Mutating an antibody Fv against glutathione S-transferase

The target is glutathione S-transferase from Actinomycetes: MSPHRLFHLVPEAGWRGTGEAYAPDSLRTEGFVHLSTAAQVAGTAGRFFADVDDLLVLHVEVPTDDPHLRWEPAEGPRGTDDFPHYHRALPRHYVVATSRWRSGADRLGRES

The starting Fv, numbered sequentially along each chain, is: VH: QVQLQESGPGLVKPSETLSLTCTVSGFSISFNYKHWVRQAPGKGLEWLGVIFRGGKTAYNTPFTSRLTISVDTSKNQFSLKLSSVTAADTAVYYCARLFMGALDHWGQGTLVTVSS VL: EIVLTQSPDFQSVTPKEKVTITCRASQSVRDNLHWYQQKPDQSPKLLIKHASTLESGIPSRFSGSGSGTDFTLTINSLEAEDAATYYCQQTRSFPFTFGQGTKLEIK

Modelled complex:
């Protein structure tokens, strides 16, 4: 069946590295890698990454039966929501593309 | 050495506010979901609520009007306030952290007695 | 709210016997179901996370199984120090809830 298409936000400097798996700080501090659905990614960027100029979006495909992908309740923009968390270092081959998030300059231009 | 320790008054008068603090060492509370659980004497565990890393909370239904959980990241502490207490609120109160989706470390617990 | 119902409420058991405790959820919690042990006058201790993953430092005589709504904690050869109350907990949705507890005593 089709894998889950999910997203991960990371400052460009934090995506550097080689090896078979990606282990951001959240894996050590919270026990998982934060992921977002397409509907969630903009809210996450605005809540946690508004000040980051070089923000990358990793496009992640997770197999539907991967036992380390768990949907867990967490803080969302309109109350609690279910977020995808990956409970291991993320295999780098799950990252199928990268793109750049829009700059914080656009957001500053919209503040009143 | 992850450690959590509850502190606060052990005796609270009815109708007043119960106030407890959880002091944490061995990790920064900025990154974890911070939970309170209680246990009335001889009874089971009752989840009270959580404060998320972004400051939002979720409370168990019976407590939504009386419970406030807050955090002081500069002191690595988080707190519980329960207003308008009665004898039914007499319990051991625990703080705990969520890690990898489960409550992996708990404080020692502190008994709070509600009595005139 | 997801209600967790444990069975039995109480069991008196001879050392070395196999003990099985069940937890039934009122709706699916997937594998977001955890087991805790609480000895008298102590804090709860995490035994098993995500239905079947044994926490570091927990003896291998403890095991967990199940998914969805039906979960089991097994102690394969009961030791005297296993006298305690056992709780299941779900973390699939808020409010998080515990089962009512199962007290094990040694005969």
């Amino acid at each position: 069946m089709s894998p889950h298409r999910l997203f991960h936000l990371v400052p460009e400097a934090g995506w550097r590295g080689t090896g078979e798996a990606y282990a951001p700080d959240s894996l050590r501090t919270e026990g998982f890698v934060h992921l977002s659905t397409a509907a969630q990614v903009a809210g996450t960027a605005g809540r946690f990454f508004a000040d980051v100029d070089d923000l990358l979006v990793l496009h992640v495909e997770v197999p539907t039966d991967d036992p380390h992908l768990r949907w867990e309740p967490a803080e969302g923009p309109r109350g609690t929501d279910d977020f995808p968390h990956y409970h291991r270092a993320l295999p780098r081959h799950y990252v199928v593309a990268t793109s750049r998030w829009r700059s914080g300059a656009d957001r500053l231009g919209r503040e009143s | 050495q992850v450690q959590l320790q509850e502190s606060g008054p052990g005796l609270v008068k009815p109708s007043e506010t119960l106030s407890l603090t959880c002091t944490v060492s061995g990790f920064s509370i900025s990154f974890n979901y911070k939970h309170w659980v209680r246990q009335a004497p001889g009874k089971g565990l009752e989840w009270l609520g959580v404060i998320f890393r972004g400051g939002k909370t979720a409370y168990n239904t019976p407590f939504t009007s009386r419970l406030t959980i807050s955090v002081d990241t500069s002191k690595n502490q988080f707190s519980l306030k329960l207003s308008s207490v009665t004898a039914a609120d007499t319990a051991v109160y625990y703080c705990a952290r969520l890690f990898m989706g489960a409550l992996d470390h708990w404080g020692q617990g502190t008994l709070v007695t509600v009595s005139s | 709210e997801i209600v967790l119902t444990q069975s039995p409420d109480f069991q008196s058991v001879t050392p070395k016997e196999k003990v099985t405790i069940t937890c039934r959820a009122s709706q699916s919690v997937r594998d977001n179901l955890h087991w805790y042990q609480q000895k008298p006058d102590q804090s709860p201790k995490l035994l098993i996370k995500h239905a079947s993953t044994l926490e570091s430092g927990i003896p291998s005589r403890f095991s967990g199984s199940g998914s969805g709504t039906d979960f089991t904690l097994t102690i394969n050869s009961l030791e005297a120090e296993d006298a305690a109350t056992y709780y299941c907990q779900q973390t699939r949705s808020f409010p998080f809830t515990f089962g009512q507890g199962t007290k094990l005593e040694i005969k």

Every structure and outcome here comes from a computer prediction, and none from a laboratory measurement.

1. Heavy-chain F99→V changes a CDR-H3 ring that rests against target T29, E30 and G31. The modelled interaction gets much weaker, so the starting Fv remains the working design. The variant cannot be placed reliably on the target, perhaps because valine is too small to cover this stretch.

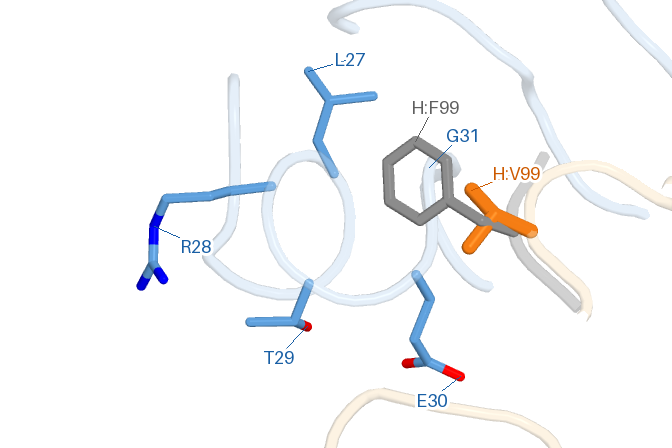
Heavy-chain F99→V is overlaid on the earlier pose beside target L27 to G31, with the old side chain gray, the new one orange and target residues blue. The close-ups each come from a single predicted structure, whose polar contacts are dashed; the text goes by what most predictions agree on, which may be fewer bonds.

2. Heavy-chain G101→D adds an acid where glycine only grazes target E72 and H87. The result is a far weaker modelled interaction, with no dependable pose. Aspartate may crowd the site or be repelled by E72.

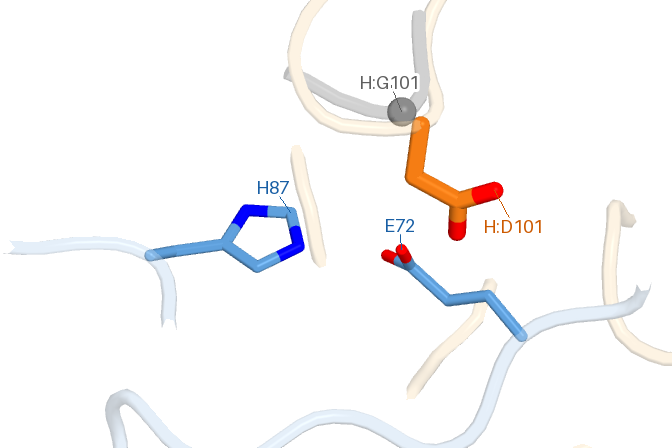
Heavy-chain G101→D is shown with target E72 and H87.

3. Heavy-chain M100→L replaces a methionine that lies against target G31 and forms a backbone-to-backbone hydrogen bond with target E30. Predicted binding weakens sharply. The new contacts are uncertain, but leucine's branched aliphatic shape may fit poorly where the backbones meet.

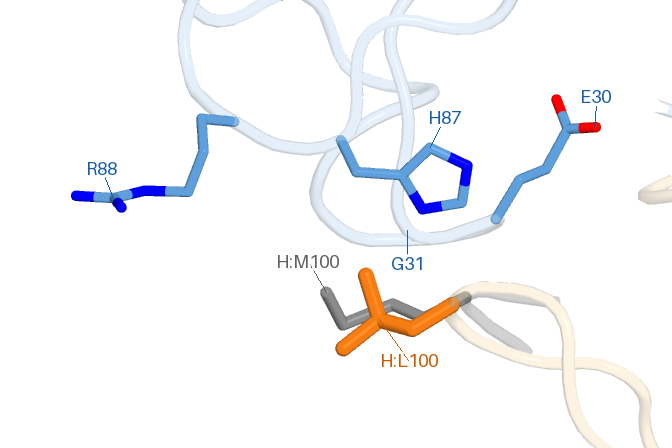
Heavy-chain M100→L appears with target E30, G31, H87 and R88.

4. Light-chain N32→D + T91→M alters residues in faint contact with the target, the first at R70 and W71, the second at P73. The modelled interaction becomes much weaker. Methionine still only brushes P73, while aspartate sits near target E72. Repulsion between these acids is a plausible cause, though neither mutation is tested alone.

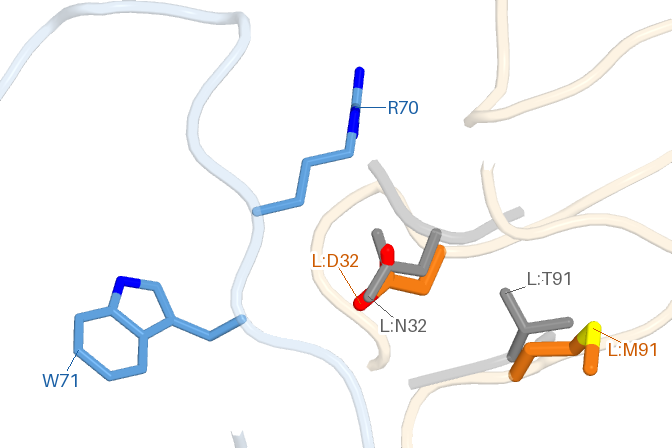
Light-chain N32→D + T91→M is shown with target R70 and W71.

5. Heavy-chain F31→D + M100→H replaces a CDR-H1 ring lying on target T29, along with the methionine at target E30 and G31. Predicted strength is about the same, and neither mutation is kept. Aspartate makes little contact, whereas histidine retains the backbone bond and both touches and hydrogen-bonds to target G31 and H87. A gain at one site may offset a loss at the other.

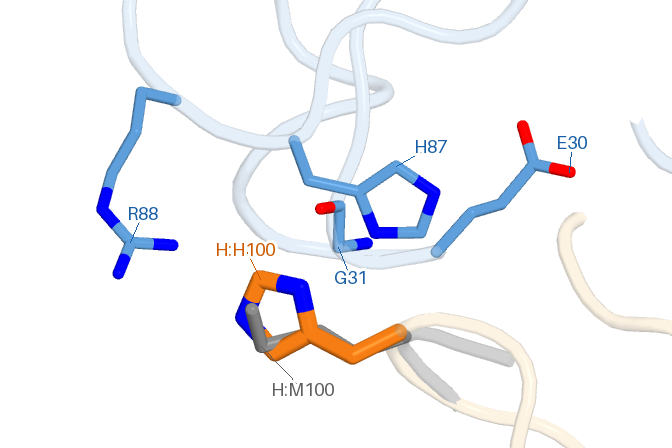
Heavy-chain M100→H is drawn beside target E30, G31, H87 and R88.

6. Heavy-chain F99→K puts a flexible, charged side chain in place of the ring on target T29 to G31. This greatly weakens the modelled interaction and leaves the pose unresolved. A positive charge near target E30 apparently cannot substitute for a flat, nonpolar face.

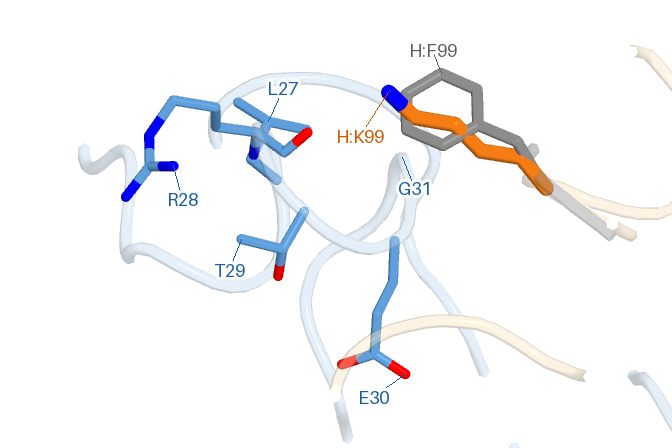
Heavy-chain F99→K is overlaid on the earlier pose near target L27 to G31.

7. Light-chain R30→I + N32→Y changes CDR-L1 residues that both skim target W71, the asparagine also skimming R70. The modelled interaction gets weaker. Tyrosine hydrogen-bonds to the W71 backbone and lies against target W71 and E72, while isoleucine finds no lasting contact. These added contacts do not explain the decline, though losing a positive charge near an acidic surface might contribute.

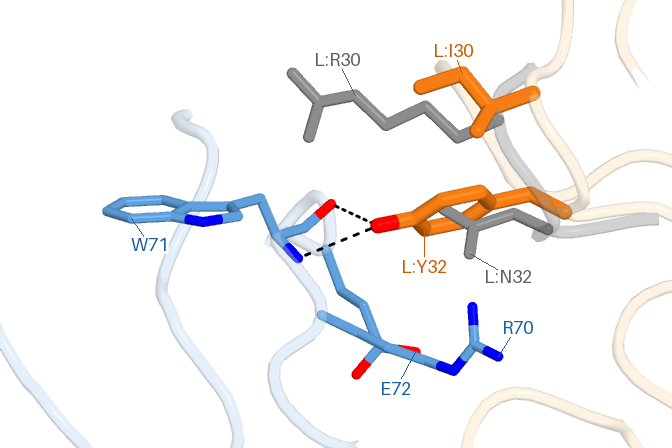
Light-chain R30→I + N32→Y appears with target R70, W71 and E72.

8. Heavy-chain F99→I swaps the ring covering target T29 to G31 for a branched hydrocarbon. Binding is predicted to be far weaker, and no trustworthy pose emerges. Hydrophobicity alone seems insufficient here, which suggests that the ring's shape matters.

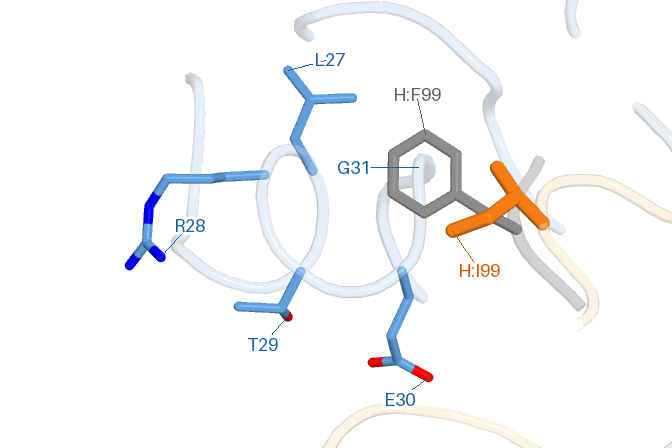
Heavy-chain F99→I is superimposed on the earlier pose with target L27 to G31.

9. Light-chain R30→K + N32→R revisits the pair that lightly touches target W71 and, through the asparagine, R70. A weaker modelled interaction follows. The new arginine bonds to the W71 backbone but lies against R70, and lysine has no stable partner. Heavy-chain F31 also shifts from target T29 to E30. Neighbouring positive charges may be costly, although the two mutations' effects cannot be separated.

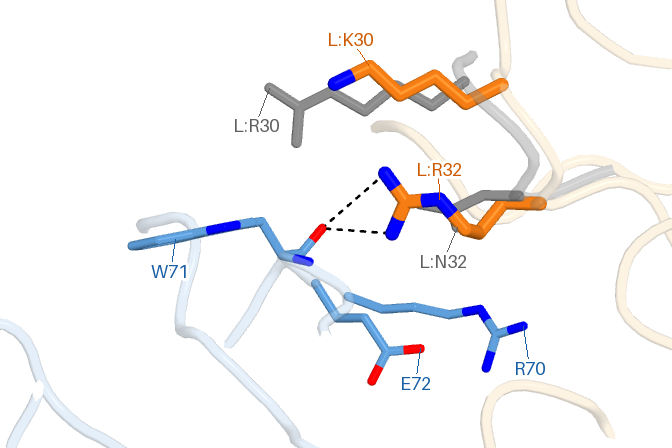
Light-chain R30→K + N32→R is shown beside target R70, W71 and E72.

10. Heavy-chain F52→R + R53→Y changes CDR-H2, where phenylalanine covers target A74, E75 and T80, and arginine forms a salt bridge with target E30 and a hydrogen bond with H34. The modelled interaction weakens greatly, and the Fv has no reliable placement. Lost ring packing, lost charge pairing or both could be responsible.

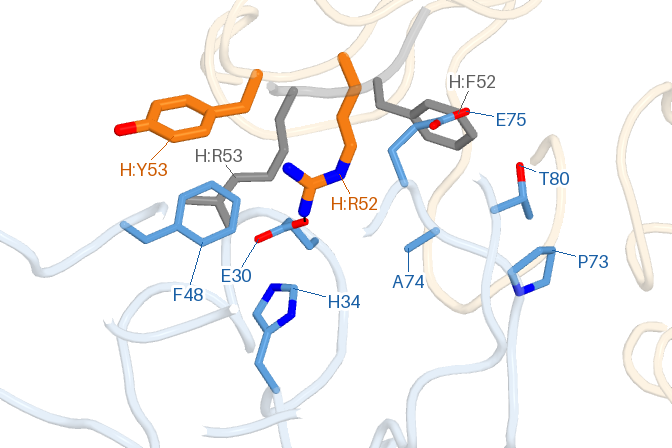
Heavy-chain F52→R + R53→Y is drawn among target E30, H34, F48, P73 to E75 and T80.

11. Heavy-chain K56→G removes a CDR-H2 side chain that leans on target E75. The modelled interaction gets stronger, and this variant becomes the working design. The backbone of heavy-chain G56 now hydrogen-bonds to E75, taking over from heavy-chain G54. Glycine's flexibility probably lets the loop meet this acid in a better geometry.

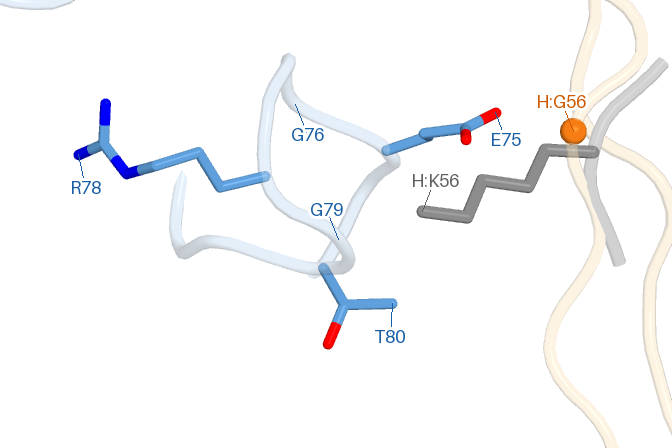
Heavy-chain K56→G appears with target E75, G76, R78, G79 and T80.

12. Heavy-chain F99→Y + light-chain D31→Y alters the ring now spanning target R28 to G31 and an aspartate salt-bridged to target R70. Predicted binding is much weaker than in the working design. Heavy-chain Y99 hydrogen-bonds to the backbone of target L27 and R28, while light-chain Y31 rests on R70 and bonds to the target W71 backbone. The new bonds may fail to repay the loss of the salt bridge and of heavy-chain Y33's contact with target A74, but neither mutation can be singled out.

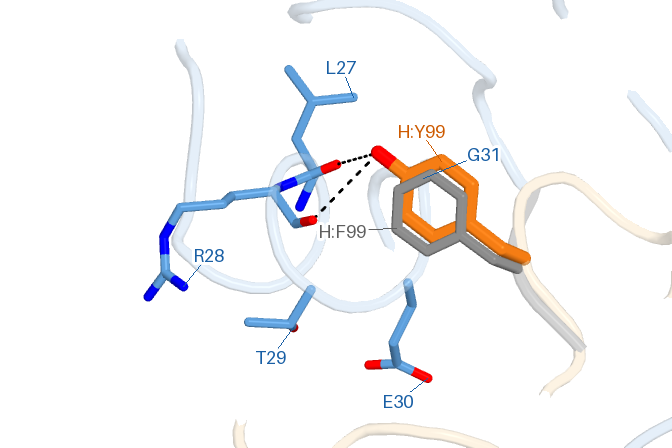
Heavy-chain F99→Y is shown with target L27 to G31.

13. Heavy-chain T57→R + light-chain H50→E replaces a threonine with no persistent target contact and a histidine lying against target R70. The modelled interaction turns far weaker, without a credible pose. Glutamate might be repelled by nearby target E72, or arginine might disturb CDR-H2, but there are no contacts to settle the question.

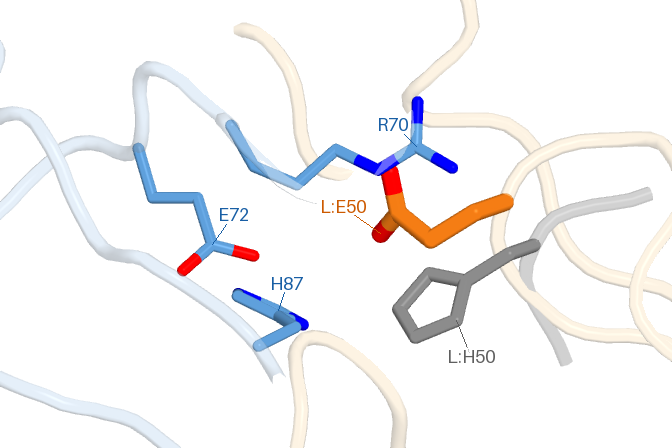
Light-chain H50→E is drawn with target R70, E72 and H87.

14. Light-chain F94→N exchanges a CDR-L3 ring touching target P73 and T80 for a small polar group. The predicted interaction loses much of its strength. Asparagine reaches only P73, and heavy-chain F52 also loses contact with T80. This patch likely needs nonpolar bulk.

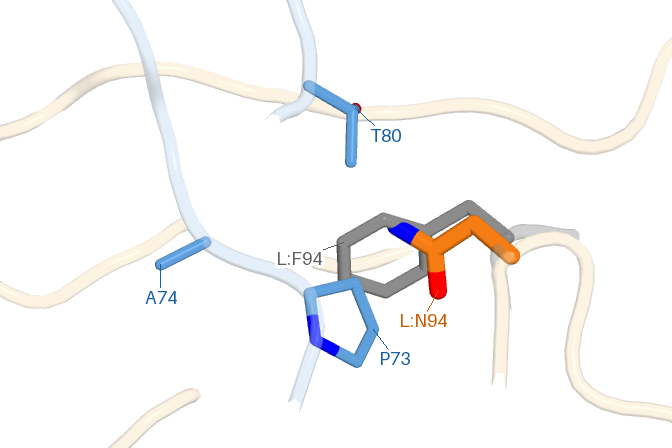
Light-chain F94→N appears beside target P73, A74 and T80.

15. Heavy-chain M100→G + light-chain S93→K changes the methionine that bonds to target E30 and now touches G31 and H87, plus a serine grazing target P73. The modelled interaction strengthens, and both mutations enter the working design. Glycine keeps the backbone bond without the packing, and lysine only grazes P73, so contacts do not explain the gain. Reduced loop strain or added positive charge near an acidic target could each help.

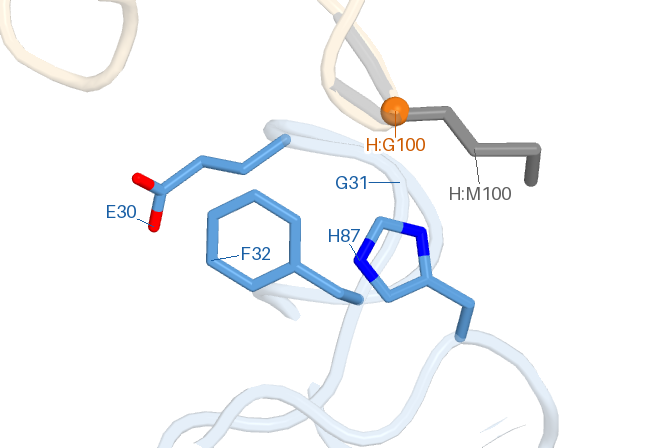
Heavy-chain M100→G is shown with target E30, G31, F32 and H87.

16. Heavy-chain F27→Q + F99→D replaces one ring with no regular target contact and another lying across target R28 to G31. Modelled binding becomes far weaker, and the pose is uncertain. An acid near target E30 is a likely liability, in line with the other losses at heavy-chain position 99, though F27→Q may contribute.

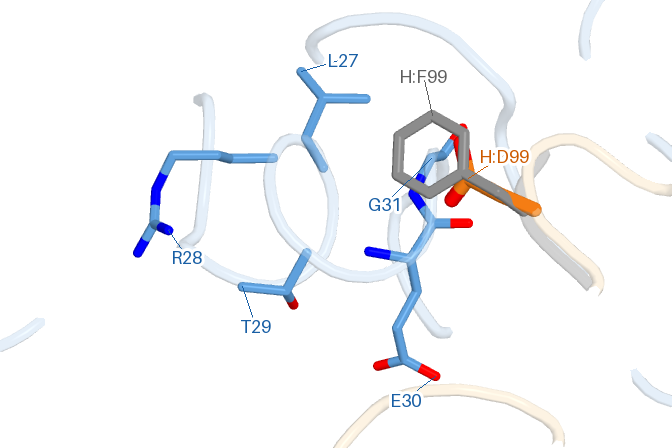
Heavy-chain F99→D is overlaid on the earlier pose beside target L27 to G31.

17. Light-chain F94→L substitutes an aliphatic side chain for the ring on target P73 and T80. The modelled interaction is essentially unchanged, and the working design keeps phenylalanine. Leucine preserves both contacts, while heavy-chain R53 and light-chain R92 gain hydrogen bonds to target H34 and W71, respectively. Set beside asparagine, this suggests that nonpolar bulk matters more here than aromaticity.

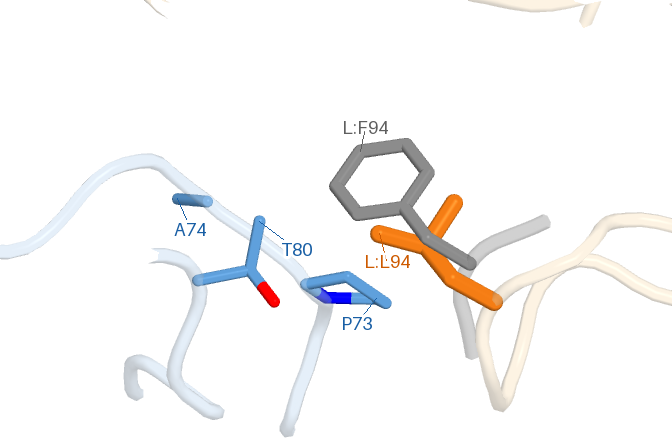
Light-chain F94→L is drawn with target P73, A74 and T80.

18. Light-chain D31→E lengthens the acid paired with target R70. Predicted strength holds roughly steady, and the mutation is not carried forward. Glutamate scarcely touches R70, but light-chain R30 gains a salt bridge to target D82 and light-chain H50 a hydrogen bond to target E72, which may compensate.

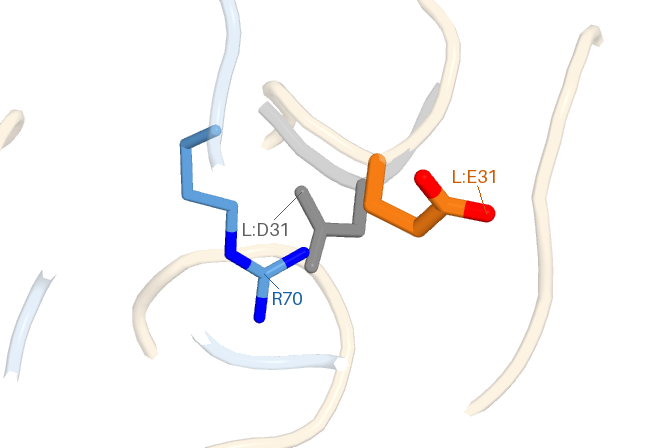
Light-chain D31→E appears with target R70.

The best design carries heavy-chain K56→G + heavy-chain M100→G + light-chain S93→K, and its modelled interaction is much stronger than that of the starting Fv: VH: QVQLQESGPGLVKPSETLSLTCTVSGFSISFNYKHWVRQAPGKGLEWLGVIFRGGGTAYNTPFTSRLTISVDTSKNQFSLKLSSVTAADTAVYYCARLFGGALDHWGQGTLVTVSS VL: EIVLTQSPDFQSVTPKEKVTITCRASQSVRDNLHWYQQKPDQSPKLLIKHASTLESGIPSRFSGSGSGTDFTLTINSLEAEDAATYYCQQTRKFPFTFGQGTKLEIK

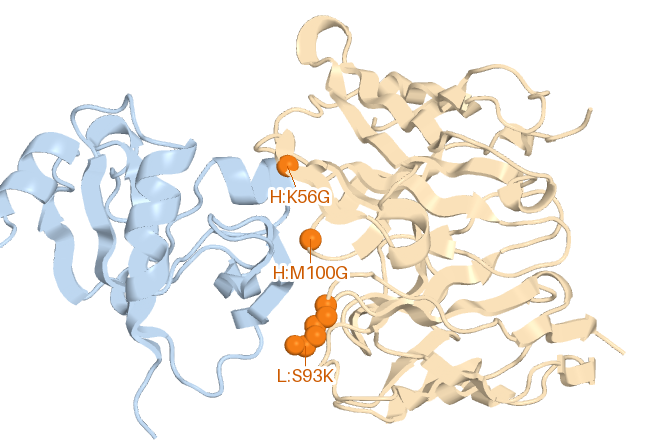
The final complex is shown with the target pale blue, the Fv pale orange and the mutated residues as orange spheres.

Against this target, the predictions favor phenylalanine at heavy-chain position 99, lying across target R28 to G31, supported by hydrogen bonds from heavy-chain N32 and G100 to the target backbone at T29 and E30. They also favor nonpolar cover around target P73 to E75 and T80, supplied by heavy-chain F52 and light-chain F94 and F96, with leucine an acceptable alternative at 94. Light-chain D31 and R92 provide opposite charges for target R70 and D82, though this network appears able to rearrange.

Where the heavy-chain backbone makes the hydrogen bond, glycine is favored at position 56, and at position 100 when accompanied by light-chain K93. The predictions argue against replacing heavy-chain F99, placing leucine at heavy-chain 100 or aspartate at heavy-chain 101, and putting a small polar residue at light-chain 94. More tentatively, since it was only changed in pairs, they favor leaving light-chain N32 alone: in the best design it bonds to the target W71 backbone without any mutation of its own.